The target is the bacterial large ribosomal subunit protein uL24: MLKTVKAKRAVEKPHIKKDDTVVILTGDDAGKKGRVLQVNPAKGQAYVEGVNYTKRHQKPSKKIGKGGIIQKEGPVTLSRVGLLCTKCNKVTRATIVVQNGETSRICKLCNEPIGRK

The starting binder is a nanobody: QVQLVESGGGSVQAGGSLRLSCAASGSTSSILILGWFRQAPGKEREGVAALLIDVPPGYYANSVKGRFTVSLDNAKNTVYLQMNSLKPEDTALYYCAAMPLDPSDISSGRLKFYWGQGTQVTVSA

Computed backbone of the complex, before any changes:
């Protein structure tokens, strides 16, 4: 019976956004703190500054010029990160609230809005 | 200013269970995150499980998900790691770790950790 593998992924409204500060909670990078560079909600992943460096072949381009091997952040599963609340400066989770078409994130520890938007 | 004392390690056959304990004392109100790390011979230390105090559920490394459970007894200031379905590759020195209230305190690109002295877990085939 094939009841495994797939099914998951797509997080409709992840509480982690670009420019958030997060802490990695498990694995080899546990304890690292960094700014979120990019979020991929469909895969449930984010790229966090200074975390999960991998070597990548950089293709030549007008902005980059000559390519080569560089180190760049690899993905981190969103289920392994904690959000740093800007109000209470604690690692937390957020509740998503939508009001008048506007999304707000509320810190579970201090009940204040997190970040702008 | 935080002291962490692990206990509960030992030897067990594959498929067995152990429960690790970590009693915290000292300035414990400054701690937001309690967790378990392990280091096997010849490997780097890895984060196995963590709790955000007052923010369930716990967090787990993929290698232990479904087999290990982290929990906290606030009344005893003690964090536990219940380890079920143990495998030989779980053999390691297990450390309790605590991370501070102020996440801006960084050492070597990581938050400052308070560490216990470790408790050995050995799983034989």
């Amino acid at each position: 019976m094939l009841k495994t593998v797939k099914a998951k992924r797509a997080v409709e409204k992840p509480h982690i956004k670009k420019d958030d500060t997060v802490v990695i909670l498990t694995g080899d990078d546990a304890g690292k703190k960094g700014r979120v560079l990019q979020v991929n909600p469909a895969k449930g992943q984010a790229y966090v500054e200074g975390v999960n460096y991998t070597k990548r072949h950089q293709k030549p381009s007008k902005k980059i010029g000559k390519g080569g091997i560089i180190q760049k952040e690899g993905p981190v599963t969103l289920s392994r990160v904690g959000l740093l609340c800007t109000k209470c400066n604690k690692v937390t989770r957020a509740t998503i609230v939508v009001q008048n078409g506007e999304t707000s994130r509320i810190c579970k520890l201090c009940n204040e809005p997190i970040g702008r938007k | 200013q935080v002291q962490l004392v692990e206990s509960g390690g030992g030897s067990v056959q594959a498929g067995g269970s152990l429960r690790l304990s970590c009693a915290a004392s000292g300035s414990t109100s400054s701690i937001l995150i309690l967790g378990w790390f392990r280091q096997a011979p010849g490997k780097e230390r890895e984060g196995v499980a963590a709790l955000l105090i007052d923010v369930p559920p716990g967090y787990y490394a993929n290698s232990v998900k479904g087999r290990f459970t982290v929990s906290l007894d606030n009344a005893k200031n003690t964090v536990y790691l219940q380890m079920n379905s143990l495998k030989p590759e779980d053999t390691a020195l297990y450390y309790c770790a605590a991370m501070p209230l102020d996440p801006s305190d960084i050492s070597s690109g990581r938050l400052k950790f308070y560490w216990g002295q470790g408790t050995q877990v050995t799983v034989s085939a």

The site runs over strands, loops and a short helical stretch of the target. The binder's CDR1 meets target Lys90 and Val91, CDR2 covers Leu25 and Arg93, and CDR3 reaches Val23, Gly31 to Lys33, Leu84 and Asn89. Numbering is sequential along each chain and follows no antibody scheme. All structures and binding effects here are computed predictions, not experimental findings. Each design is built from and compared with the best so far, called the reference.

The predicted outcome of P56R with Y59W is a large loss of binding. In the reference, the Pro56 backbone hydrogen-bonds to target Arg93, while Tyr59 bonds to that arginine and lies against target Leu25, Ser79 and Arg80. The variant has no reliable pose, so its contacts cannot be read.

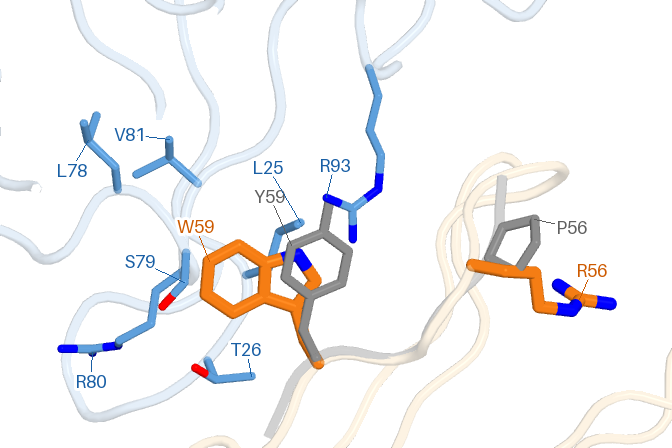
P56R and Y59W near target Leu25, Arg80 and Arg93, with old side chains gray, new ones orange and target residues blue. Throughout, dashed lines are the polar contacts of just the one model drawn; only those that persist from model to model count as bonds in the text.

Y59L, S104L and G109A have a computed consequence for complex formation: a large loss. Binder Ser104 and Gly109 contribute little contact, so removing the Tyr59 ring and hydroxyl is the likeliest cause, though no dependable pose confirms it.

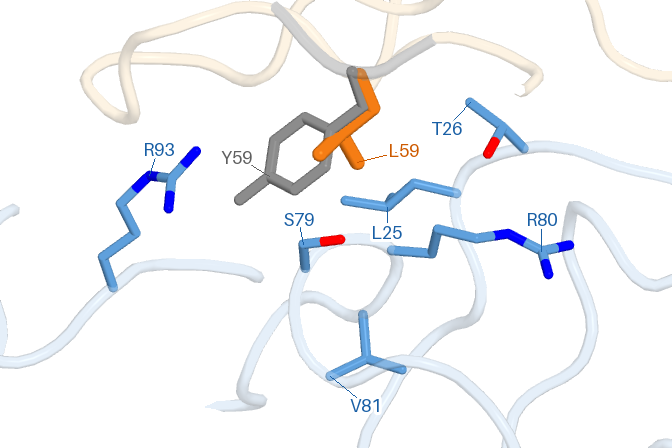
Y59L beside target Leu25, Arg80 and Arg93.

As far as predicted binding goes, V55I with P103E is detrimental. Val55 originally rests on target Arg93 and Leu109, and Pro103 on target Leu84 and Asn89. A charge beside that leucine may be unwelcome, but the new placement is uncertain.

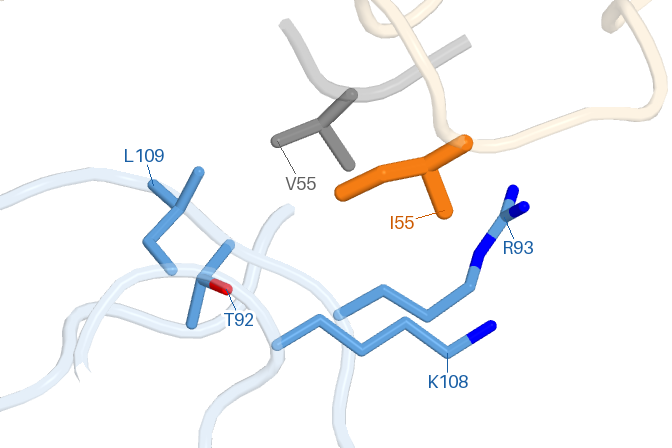
V55I among target Thr92, Arg93, Lys108 and Leu109.

With D105S and G109T, the binder is predicted to outperform the reference. Gly109 only grazes the target, whereas Thr109 forms a backbone-to-backbone hydrogen bond with target Lys33, perhaps because the loop is less flexible. Position 105 makes no lasting contact either way. The backbone of binder Tyr60 gains a bond to target Thr26, though some CDR3 packing is lost. Both substitutions are kept.

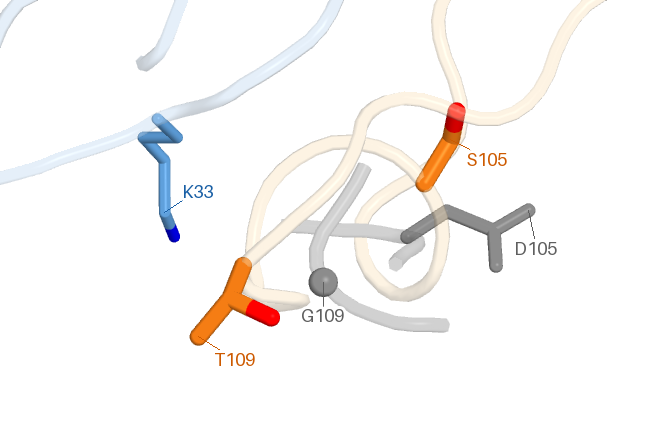
G109T and D105S with target Lys33.

The binder is altered by A50P, P56I and T109D, and its modelled grip is greatly loosened. In the reference, Ala50 skims target Leu25, and the backbones of Pro56 and Thr109 bond to target Arg93 and Lys33, respectively. Adding one proline and removing another could distort CDR2, but no trustworthy pose emerges.

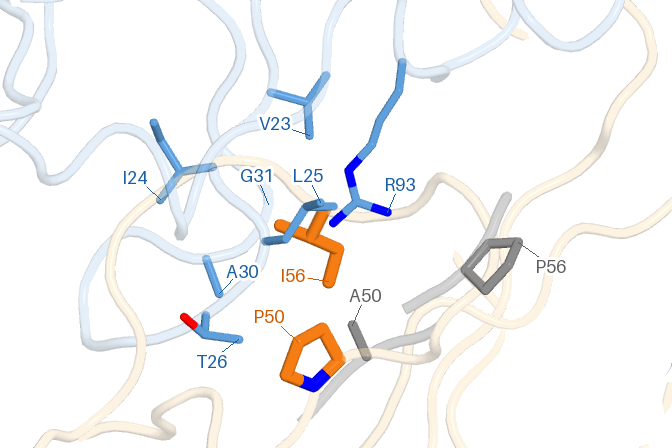
P56I and A50P near target Leu25, Thr26 and Arg93.

The expected outcome of L32Y with Y59E is a large loss of binding. Leu32 normally leans on target Lys90, and the variant cannot be placed reliably. Glutamate might seem suited to target Arg80 and Arg93, but it lacks the broad packing face of Tyr59.

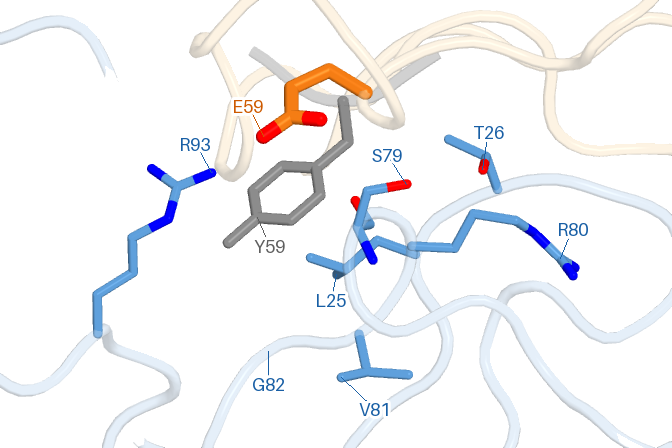
Y59E beside target Leu25, Arg80 and Arg93.

For L32N, P57E and S108P, the predicted consequence is a gain in binding. Asn32 keeps the contact with target Lys90 and adds packing and a hydrogen bond to the Val91 backbone. Glu57 replaces proline's backbone bond to target Arg93 with a salt bridge. These polar pairings plausibly outweigh the costs: Pro108 gives up a backbone bond to target Lys33, and binder Tyr59 leaves Arg93 as the pose shifts. All three carry forward.

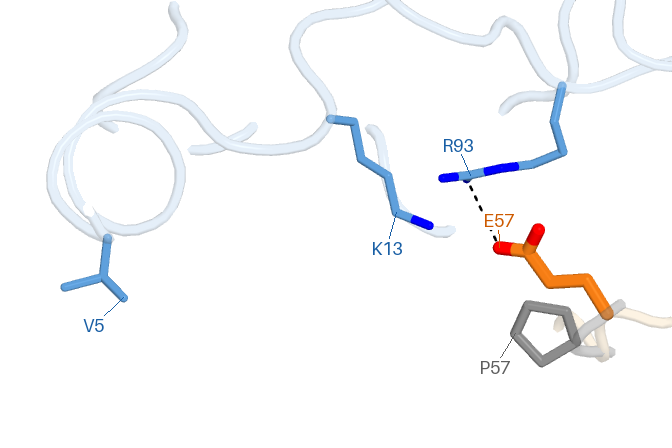
P57E with target Val5, Lys13 and Arg93.

For modelled binding, P100Y with L101V is beneficial. Leu101 lies against target Lys90, whereas the shorter valine meets Asn89, and binder Ile33 now also reaches target Leu25. Position 100 stays out of steady contact and some contacts with target Lys33 disappear, so the gain is only partly explained. This design becomes the reference.

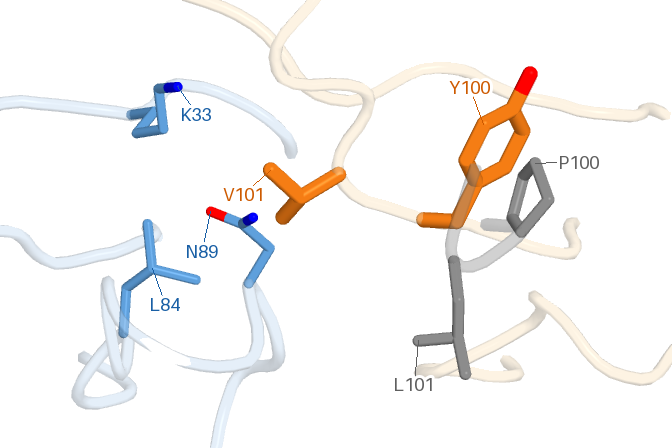
L101V and P100Y near target Lys33, Leu84 and Asn89.

Carrying I33F and Y59R, the binder is predicted to fall far below the reference. Phe33 retains isoleucine's contacts with target Leu25 and Val91. In a shifted pose, Arg59 bonds to the backbone of target Ser79 and Val81, but loses tyrosine's packing on Arg80 and sits near Arg93, where repulsion is likely.

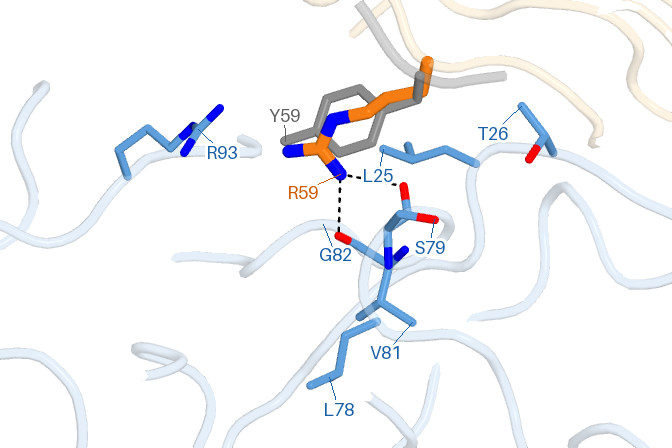
Y59R among target Leu25, Ser79, Val81 and Arg93.

V55I, G58K and T109S alter the binder, and its computed grip tightens. Ile55 extends valine's contacts with target Arg93 and Leu109 to Thr92 and Lys108. Lys58 finds no steady partner, and Ser109 preserves the backbone bond to target Lys33. As the pose adjusts, binder Ser105 bonds to that lysine and Pro108 meets target Glu49. All three are kept. Since V55I also appears in the earlier loss with P103E, its companions or background evidently matter.

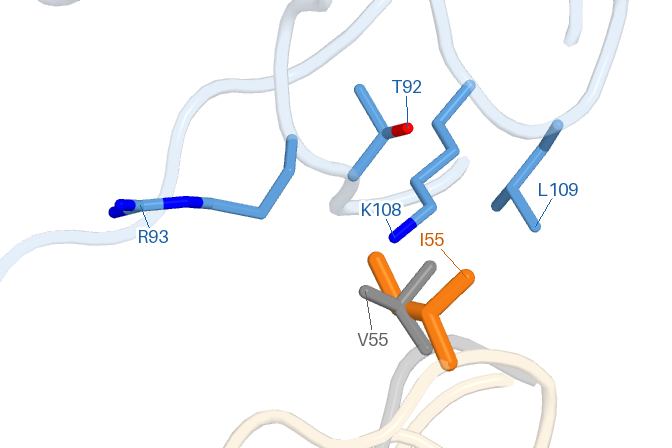
V55I with target Thr92, Arg93, Lys108 and Leu109.

The predicted outcome of N32S with S109D is a loss of binding. Both positions keep their hydrogen bonds, but the smaller Ser32 no longer packs against target Val91. Contacts elsewhere with target Thr26, Lys33 and Glu49 also lapse, and new bonds to Lys90 apparently do not compensate.

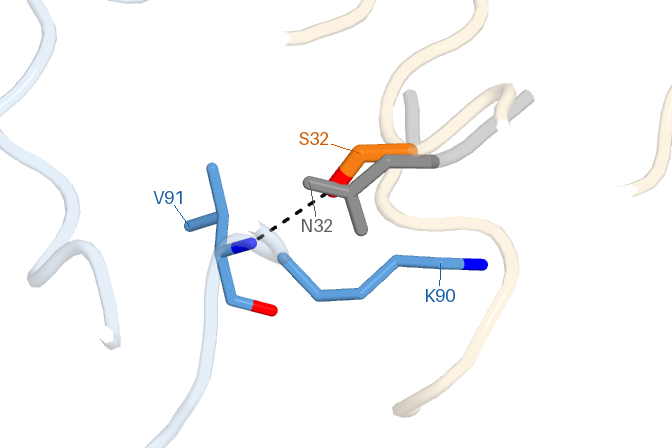
N32S beside target Lys90 and Val91.

V101I and L111I make no real difference to computed complex formation. Ile101 still touches target Leu84 and Asn89, while Ile111 still covers target Val23 and bonds to the Gly31 backbone. Similar aliphatic side chains seem to do the same job, and the reference stands.

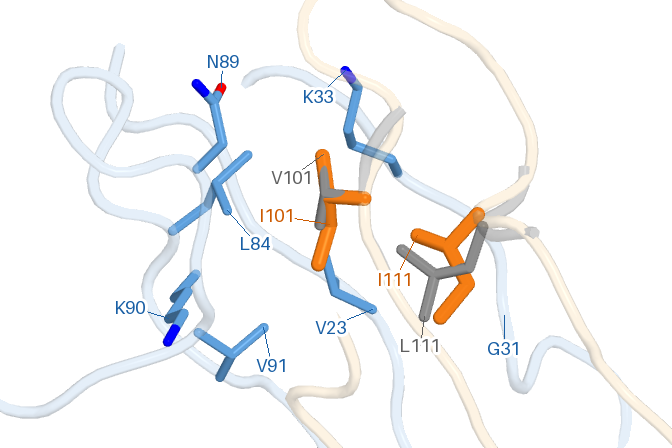
V101I and L111I near target Val23, Gly31, Leu84 and Asn89.

In terms of predicted binding, A50W, Y59E and L111Y are strongly detrimental. Trp50 makes little contact despite its size. Glu59 trades packing on target Leu25 and Arg80 for a salt bridge with Arg93. Tyr111 spreads onto target Lys33 and Leu84 but loses the backbone bond to Gly31. The pose moves and the binder's framework leaves target Gly27 and Ala30, suggesting that the new contacts displace more useful ones.

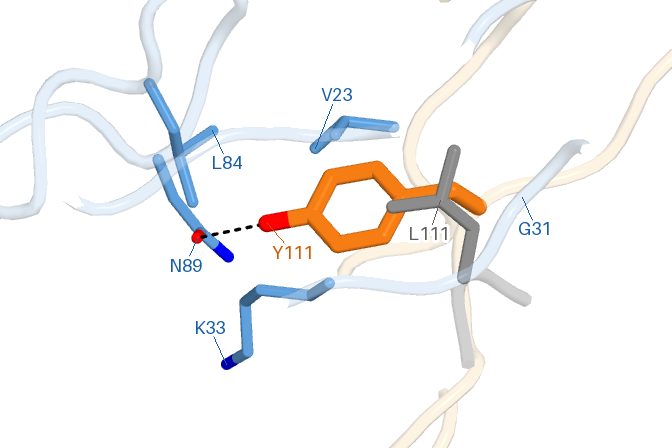
L111Y among target Val23, Gly31, Lys33 and Leu84.

With S107R and R110H, the binder is expected to perform like the reference, which is retained. Position 107 goes from glancing contact to no steady contact. His110 removes arginine's like-charge approach to target Lys32 but also its packing there, and the two effects may cancel.

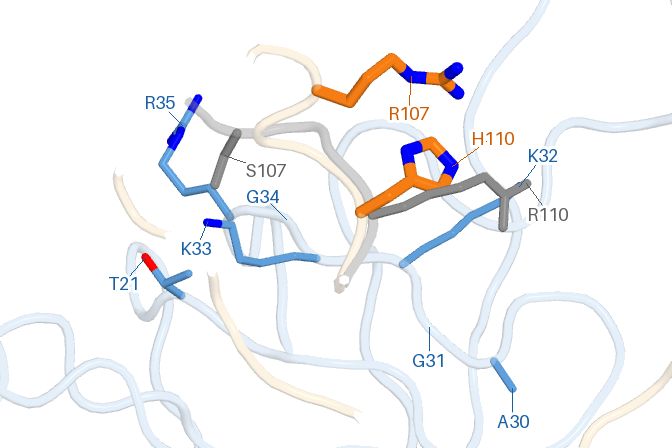
R110H and S107R near target Gly31, Lys32 and Lys33.

Altering the binder by I33W and P108Y greatly loosens its predicted grip. Trp33 touches target Leu25 but no longer Val91, suggesting that it is too bulky to fit as isoleucine does. Tyr108 loses proline's contact with target Glu49, and hydrogen bonds elsewhere to target Thr26 and Lys33 disappear.

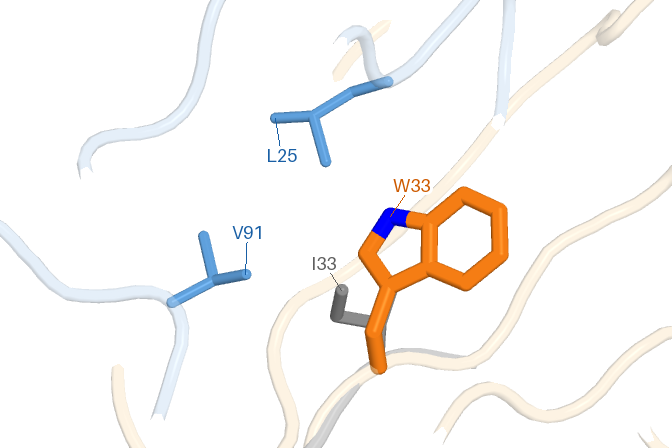
I33W beside target Leu25 and Val91.

The modelled outcome of V101D with P108Y is no real change in binding, so neither is adopted. Asp101 keeps valine's packing and adds a salt bridge to target Lys33 and a hydrogen bond to Asn89. These may offset losing the contacts of binder Pro108 and Ser105. Because P108Y is tolerated here, suspicion for the preceding loss leans toward I33W.

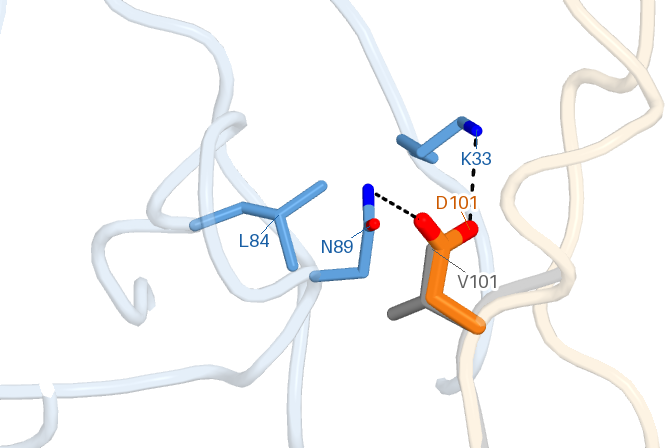
V101D with target Lys33, Leu84 and Asn89.

For P103F, P108R and L111F, the computed consequence is a loss of binding. Phe103 meets target Asn89 more fully than proline does, but Arg108 leaves target Glu49 despite their opposite charges. Phe111 retains only target Val23, and the backbone bonds to target Gly31 and Lys33 both vanish, a plausible source of the loss.

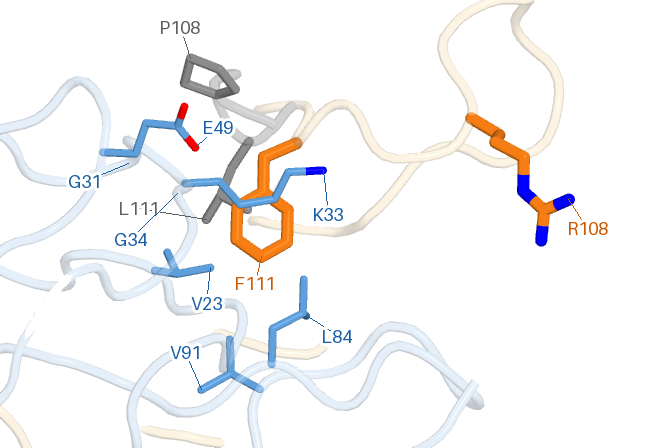
L111F and P108R near target Val23, Gly31, Lys33 and Glu49.

As far as predicted binding goes, I33P, S105D and L111F are detrimental. Pro33 preserves isoleucine's contacts, but Asp105 loses serine's bond to target Lys33. In a shifted pose, Phe111 abandons target Val23 and Gly31 for Lys33, Leu84, Thr86 and Asn89, again suggesting that a ring fits poorly in leucine's place.

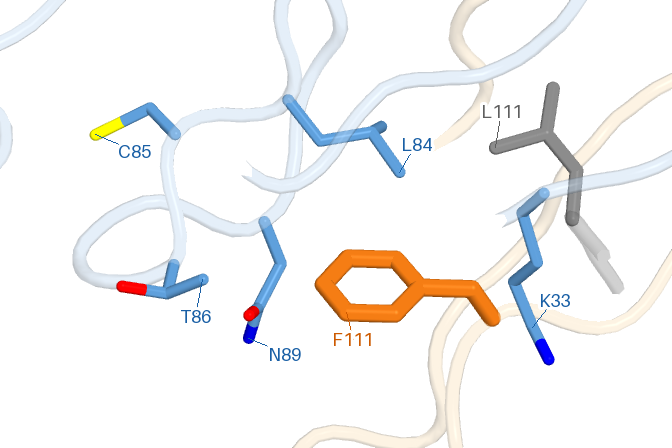
L111F with target Lys33, Leu84, Thr86 and Asn89.

The best design, predicted to bind far better than the start, carries L32N, V55I, P57E, G58K, P100Y, L101V, D105S, S108P and G109S: QVQLVESGGGSVQAGGSLRLSCAASGSTSSINILGWFRQAPGKEREGVAALLIDIPEKYYANSVKGRFTVSLDNAKNTVYLQMNSLKPEDTALYYCAAMYVDPSSISPSRLKFYWGQGTQVTVSA

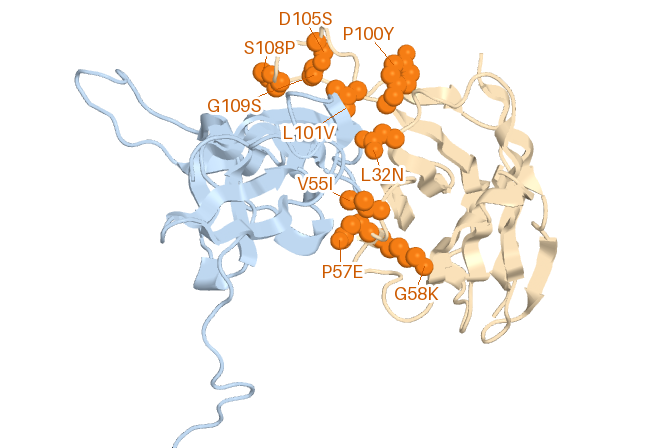
The whole final complex, with the target pale blue, the binder pale orange and side chains that differ from the start as orange spheres.

The predictions favor moderately sized aliphatic side chains on this target's nonpolar patches: binder Ile33 on Leu25 and Val91, Ile55 by Leu109, Val101 on Leu84, and leucine or isoleucine at 111 on Val23. Binder position 101 also appears to accept isoleucine or aspartate. Around these they favor specific polar pairings: binder Asn32 with the target Val91 backbone, Asp54 and Glu57 with target Lys90 and Arg93, and Ser105 with target Lys33. Backbone bonds from binder positions 47, 60, 109 and 111 hold the target stretch from Thr26 to Lys33.

They also favor keeping binder Tyr59 against target Leu25 and Arg80, since every design replacing it fares far worse, and avoiding aromatic rings at binder positions 33 and 111 or replacement of Pro56. Every design combines substitutions, so these preferences are inferred from patterns and none is established for a single residue alone.